# Mutating a nanobody against a bacterial short-subunit dehydrogenase

Target, a bacterial short-subunit dehydrogenase: MANPVTLVTGASSGLGTLFARACAARGDRVALVARRKNKLKELARELGPETIVISEDLSDYDAPEAIVEAIEDAGAHVDILINNAGFGARGAFHELPIGDQTDMIHVNAIAVAQLCHRVVPMMIANGGGAILNVASTASFQAGPGMAVYYASKAFVLSLSEALHEELEPHNIAVTALCPGPTKTEFAEQADMADTKLFSSFAGDPESVVAAGLKGLAKNKAIVVPGAVNKAMVQSNRLTPRSVSREIVKLLQQ

Starting nanobody, numbered sequentially like the target: QVQLVESGGGLVRPGGSLRLSCAASGSTFDFYTAGWYRQAPGKQRELVARILSERNINYADSVKGRFTISRDNAKNAVYLQMNSLKPEDTAVYYCNALDDSPKVRVYWGQGTQVTVSS

The predicted pose of the binder on its target:
Amino acid sequence: MANPVTLVTGASSGLGTLFARACAARGDRVALVARRKNKLKELARELGPETIVISEDLSDYDAPEAIVEAIEDAGAHVDILINNAGFGARGAFHELPIGDQTDMIHVNAIAVAQLCHRVVPMMIANGGGAILNVASTASFQAGPGMAVYYASKAFVLSLSEALHEELEPHNIAVTALCPGPTKTEFAEQADMADTKLFSSFAGDPESVVAAGLKGLAKNKAIVVPGAVNKAMVQSNRLTPRSVSREIVKLLQQ
Amino acid sequence: QVQLVESGGGLVRPGGSLRLSCAASGSTFDFYTAGWYRQAPGKQRELVARILSERNINYADSVKGRFTISRDNAKNAVYLQMNSLKPEDTAVYYCNALDDSPKVRVYWGQGTQVTVSS
């Protein structure tokens, strides 16, 4: 039987690096996925000699299959999947390059679905597993000025809740982690550092990782780290959609 | 400072059984996940068994059907029942756990020796 690994996507930066460190610290063998092979090798030296480095671009339709094949070729199987890779872009829908927007759908949504689909049969065959999908507080409403990003994260949340119910009989935990803005490279890459949303709600990334891992251990369907973010998500349920869209538009200015 | 303490190791003949225990010392300590790992001389530490989530337990293939991990939440203790022991099970066995702190904090025990020999 192949050894179990924890597979972390988007492992070369931000929350992904913190997830990888936390899992390695508890004794997991970790498989790291990102585009930048050199950054992954640096992290692997820190995490230990058994760490699997996988350089793949999740905007490539075939990347999820290649990732799991690389793990099987290393004599391992995925018992924990952390779907963390993702990116966003702020701007007018018609002005943002369409290639960037379709790549965002591939990375944030399609690759998440493909990796889940590929690992679930092996988790069932091995008696269970765990899946943590990094969604966002953006999952809960439409996002003028970041339309495709918000839509992709809504996809992840809905998929995660469905799988949480479907996979419970198979001893597979599925948790959607819905962080608000965090102090990571993600906010800088999405051109969000100066937005009202970031300055008002940015949280501690180490606490976000801890909340995600705790929630997964308890098989929570949804984890929203931070009391302010929880309150905002709950108040949105009481807010007419038209008002919610205006609030997001203003917060992203 | 919280420490995990393993107990129950020892010398046993092939085919025998041992039960390992792991508990926190000196404090009230809640943990969410826990696992057992082992390291034989000259080898890397390997997973034996772990509780991934409330309903999910993983075993190394080499111990499936012979070893059972269990947890007593009231005592904050983790156990490893080891049956049908083989010489290749000889190793130092370590437990670990993650606590309920706002940041990830992992605790490891000092280890307990298990020796399976004629």

All structures and binding outcomes here are predicted rather than measured.

## Trial 1: S to G at position 53

The binder's S53, in CDR2, rests against target A217. As far as binding goes, mutating it to G is predicted to be beneficial, and this variant becomes the reference for comparison.

G53 only grazes A217, which the binder's L52 now packs against. Binder N56 lets go of target N171, and binder R50 no longer lies near the similarly charged target R26. Removing the side chain may let the loop settle more comfortably.

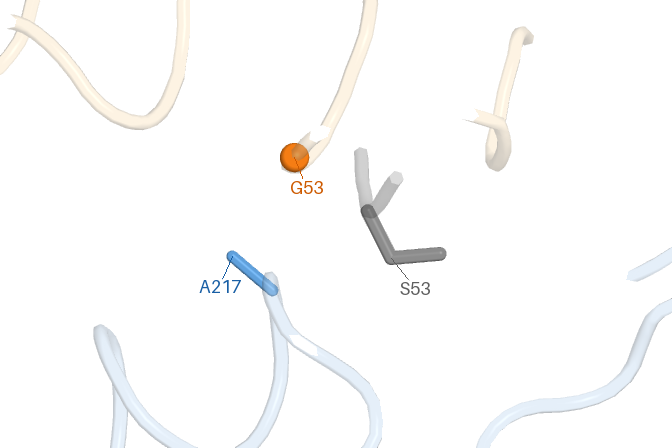
S to G at position 53 beside target A217, with the old binder overlaid on the new pose; old side chains are gray, new ones orange and target residues blue. In every panel, a dashed line is a polar contact in that particular model; some don't hold up in repeat predictions, and the text doesn't count them.

## Trial 2: K to Y at position 103

In CDR3, K103 packs against target E206 and forms a salt bridge with it. The prediction classes the Y mutant as affinity-reducing.

Y103 keeps the packing and hydrogen-bonds to target D204, but this apparently cannot replace a positive charge beside two acidic residues.

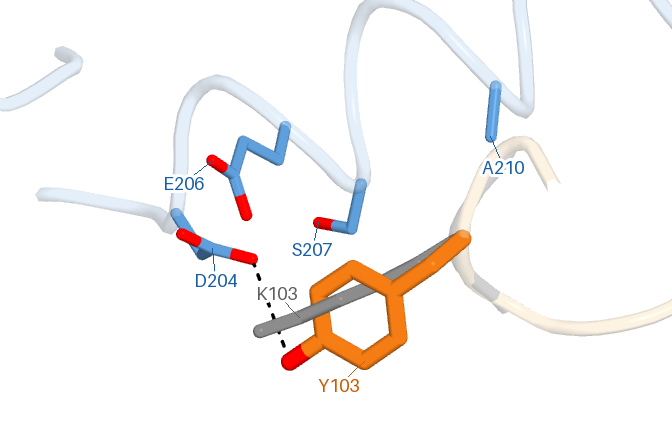
K to Y at position 103, with target D204, E206, S207 and A210.

## Trial 3: R to H at position 55

The reference's R55, in CDR2, only brushes target N171. Mutation to H probably makes no difference to predicted binding, so the reference stands.

H55 is equally peripheral, which may explain the tolerance. Elsewhere, binder K103 gains a salt bridge to target D204 and binder S62 touches target M1, while R50 again approaches target R26.

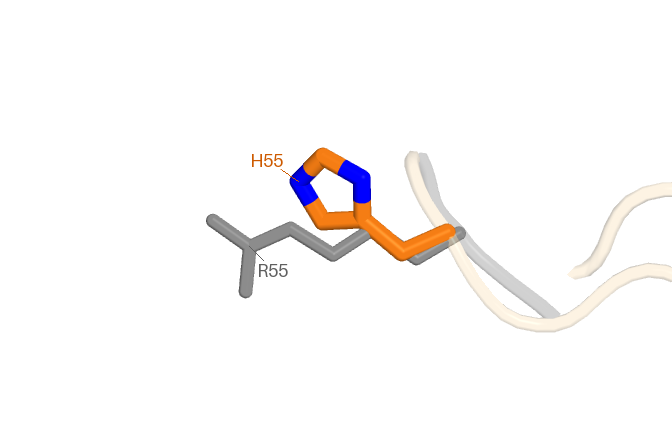
R to H at position 55, with no target residue near enough to draw.

## Trial 4: R to V at position 50, N to E at 58, V to Y at 104

Binder R50 forms salt bridges with target D28 and D79, N58 hydrogen-bonds to D79, and V104 sits against target A22 and A210. Owing to these three mutations, the modelled complex weakens greatly.

No reliable pose emerges. Removing a positive charge and adding a negative one near D79 could be costly, as could crowding the alanines, but the effects cannot be separated.

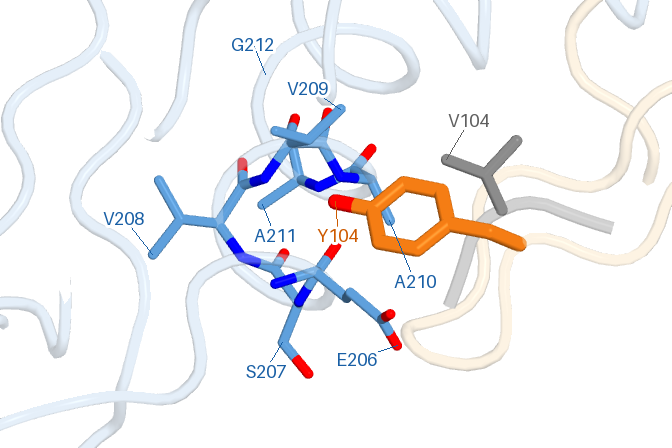
V to Y at position 104, overlaid on the earlier pose, with target residues E206 through G212.

## Trial 5: T to I at position 33

T33, in CDR1, makes only glancing contact with target A217. I would call the I mutation a heavy loser for predicted binding.

I33 finds no consistent partner. Binder Y32 loses its packing on target K214 and binder L98 on target R26, although contacts appear elsewhere, including R50 with target I80. The larger, nonpolar side chain may disturb its neighbors.

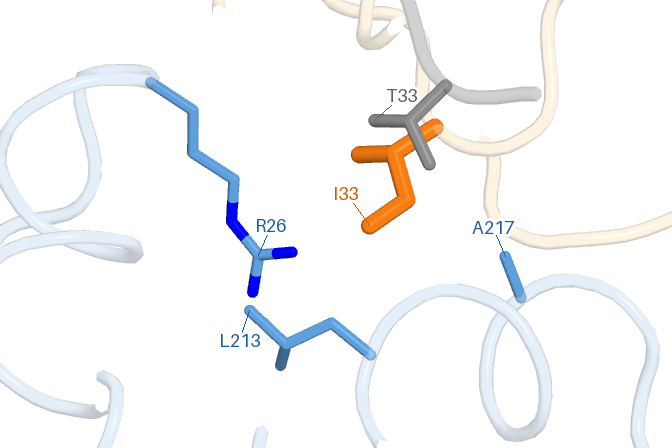
T to I at position 33, with target R26, L213 and A217.

## Trial 6: N to Y at position 96

N96, in CDR3, hydrogen-bonds to the backbone of target R26. The Y variant's predicted affinity sinks far below that of the reference.

Its placement is uncertain. A bulky ring plausibly cannot fit where a short amide meets the target's main chain.

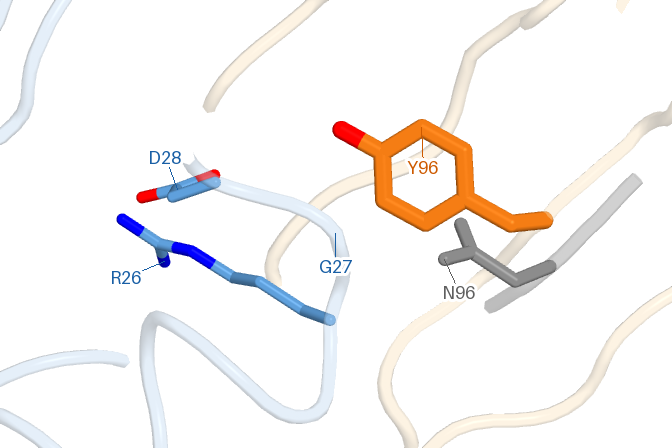
N to Y at position 96, with target R26, G27 and D28.

## Trial 7: R to Y at position 50, N to Y at 58, K to H at 103

Binder R50 and N58 engage the acidic patch around target D79, while K103 pairs with target E206. For binding, this combination is predicted to be severely detrimental.

The model gives no dependable pose. Losing positive charge at two acidic sites is a likely explanation, though no single mutation can be blamed.

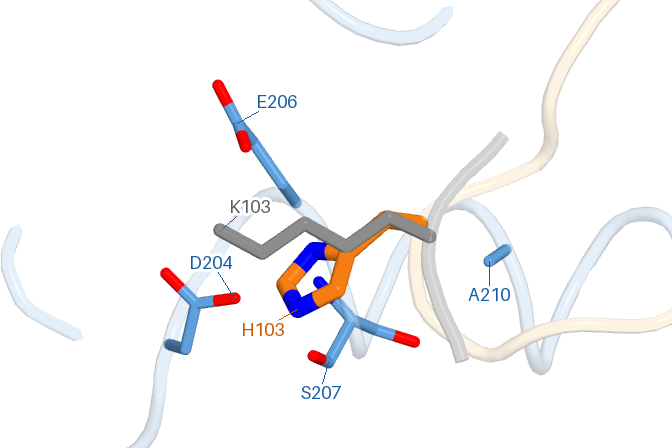
K to H at position 103, overlaid on the earlier pose, with target D204, E206, S207 and A210.

## Trial 8: Y to W at position 32, L to N at 52, S to G at 101

Binder Y32 lies against target L213, K214 and A217. L52 also covers A217, and S101 skims target A210. This triple mutant is computed to be strongly affinity-reducing.

It has no convincing bound position. A larger ring and a polar replacement for leucine might both spoil the fit around A217, while glycine might loosen CDR3.

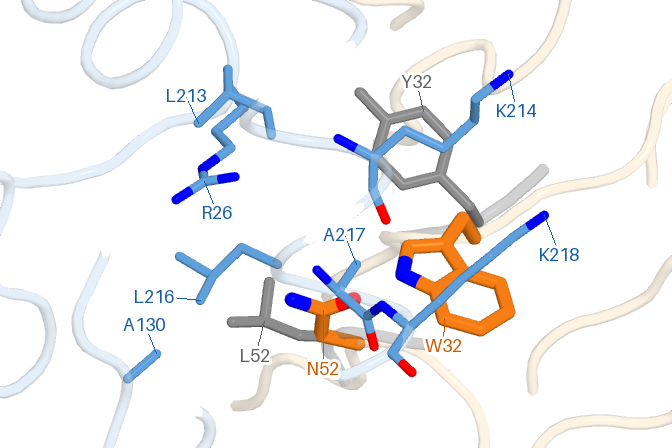
Y to W at position 32 and L to N at 52, overlaid on the earlier pose, with target residues including L213, K214 and A217.

## Trial 9: L to N at position 52, R to L at 55, V to M at 104

Binder L52 contacts target A217, R55 is marginal to target N171, and V104 meets target A22 and A210. Together, the mutations are expected to impair binding severely.

The pose is again unresolved. Sharing N52 with trial 8 makes that mutation a suspect, but the longer M104 could also fit poorly.

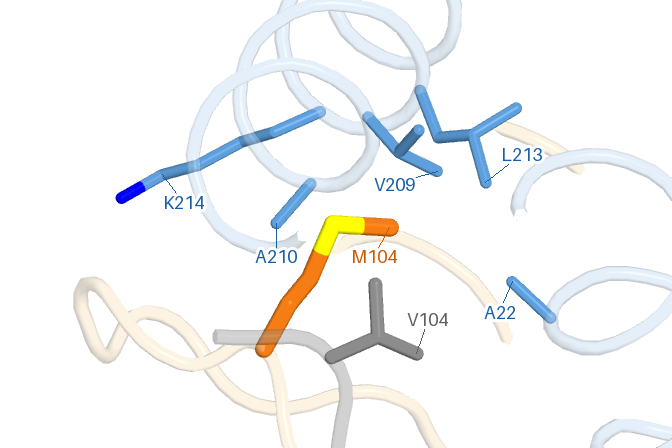
V to M at position 104, with target A22, V209, A210, L213 and K214.

## Trial 10: L to W at position 98

L98, in CDR3, packs against target R26. With W in its place, the predicted complex weakens sharply.

W98 contacts target L213 instead. Binder Y32 gains target K218, while K103 loses its packing on target E206. The large ring seems to shift the surrounding loops.

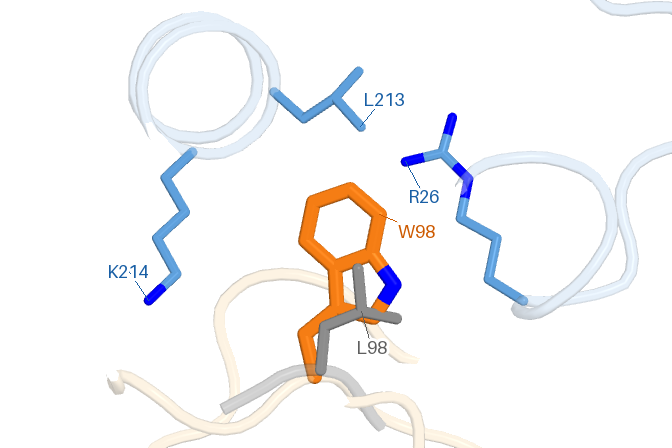
L to W at position 98, with target R26, L213 and K214.

## Trial 11: G to Y at position 53

The reference's G53 scarcely reaches target A217. On the prediction, I would call Y a loser here.

Y53 packs against target K218, but binder R50 moves back near target R26. Since glycine outperforms both serine and tyrosine, this position probably benefits from minimal bulk or backbone freedom.

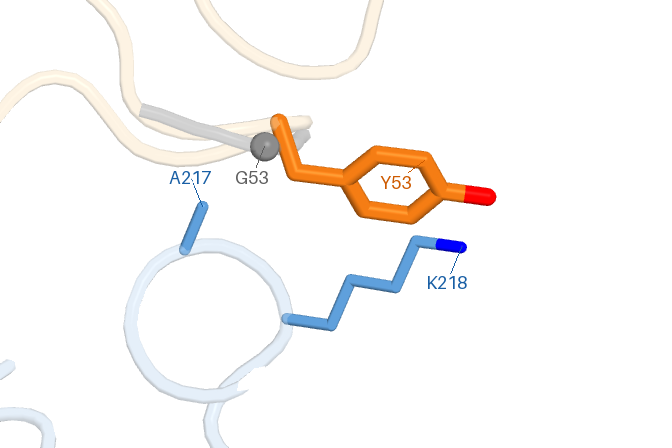
G to Y at position 53, with target A217 and K218.

## Trial 12: Y to F at position 32

Binder Y32 spans target L213, K214 and A217. The F variant's computed affinity falls below that of the reference.

F32 retains K214 and A217 but loses L213. Binder W108 gains packing on target R26, which R50 also approaches. The hydroxyl may help seat the ring, although no hydrogen bond to the target accounts for its value.

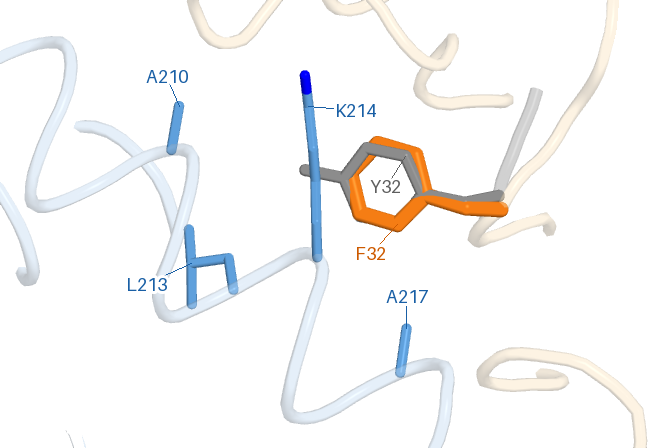
Y to F at position 32, with target A210, L213, K214 and A217.

## Trial 13: R to K at position 55

Binder R55 lies at the fringe, just reaching target N171. For binding, the mutation to K is predicted to be neutral, and the reference is kept.

K55 forms a salt bridge with target E168. An ion pair at the edge may gain little because water competes for both charges.

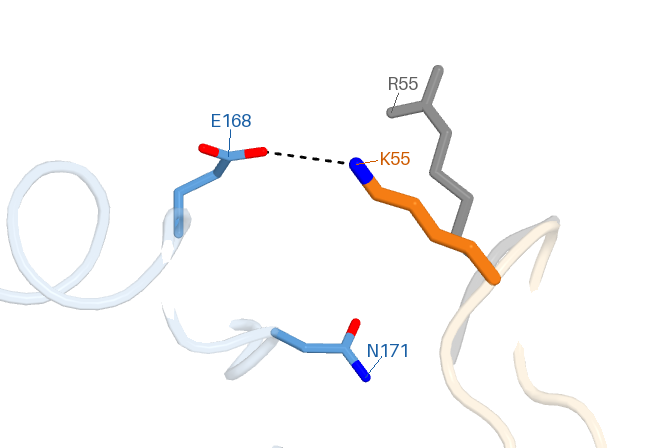
R to K at position 55, with target E168 and N171.

## Trial 14: R to H at position 55, N to L at 56, N to Q at 58

Binder R55 grazes target N171, N56 hydrogen-bonds to the backbone of target G129, and N58 packs against and hydrogen-bonds to target D79. The prediction classes this mutant as affinity-enhancing, and it becomes the reference.

H55 remains marginal. L56 trades the hydrogen bond for packing on target G129, A130 and N171, while Q58 preserves both interactions with D79. The gain comes despite binder R50 nearing target R26. Because H55 alone is neutral, the benefit probably arises from L56, Q58 or their combination.

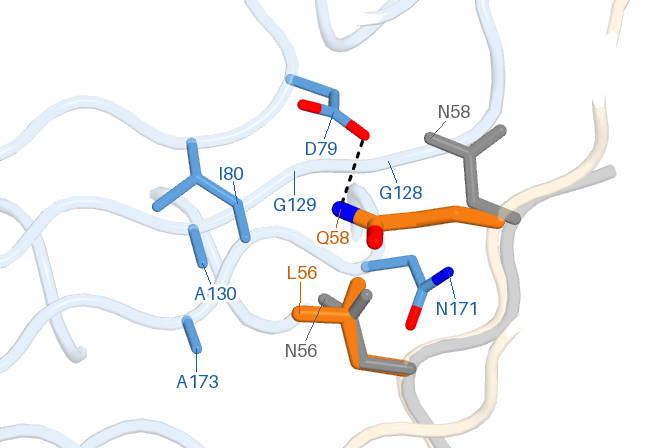
N to L at position 56 and N to Q at 58, with target residues including D79, G129, A130 and N171.

## The resulting design

The best design carries G53, H55, L56 and Q58: QVQLVESGGGLVRPGGSLRLSCAASGSTFDFYTAGWYRQAPGKQRELVARILGEHLIQYADSVKGRFTISRDNAKNAVYLQMNSLKPEDTAVYYCNALDDSPKVRVYWGQGTQVTVSS

Its interface is modelled confidently, and its predicted binding is far better than that of the starting nanobody.

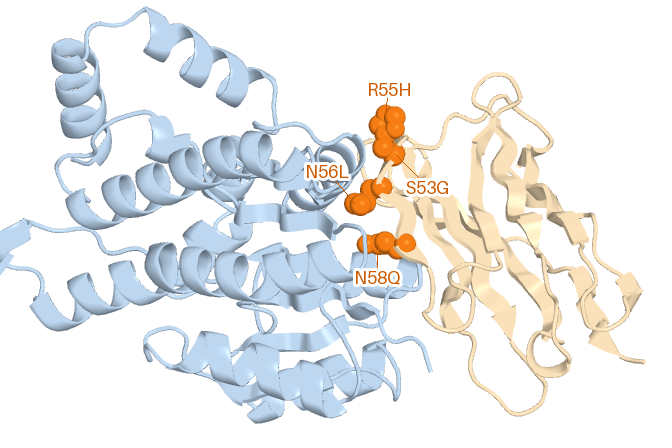
The final complex, with the target pale blue, the binder pale orange and the mutated side chains as orange spheres.

## What this target wants

The predictions favor positive charge at the acidic patches: binder K103 against target E206 and, on less direct evidence, R50 against D28 and D79, supported by an amide at 58. Binder D100 supplies the opposite charge for target K214, though it is never varied.

Along the target's L213 to A217 helix, the favored binder has Y32 and L52, with a small T33 and G53 beside them. Around target R26 it has a short polar N96 and a medium-sized L98, while the unchanged Y37 and W108 hydrogen-bond to the target backbone. Compact V104 covers target A22 and A210, and L56 appears to suit G129 and A130. Position 55 tolerates R, H or K.

The predictions argue against added bulk at binder positions 33, 53, 96 and 98, removing the hydroxyl at 32, and giving up the charge at 103. Mutations at 50, 52 and 104 also warrant caution, although they are tested only in combinations.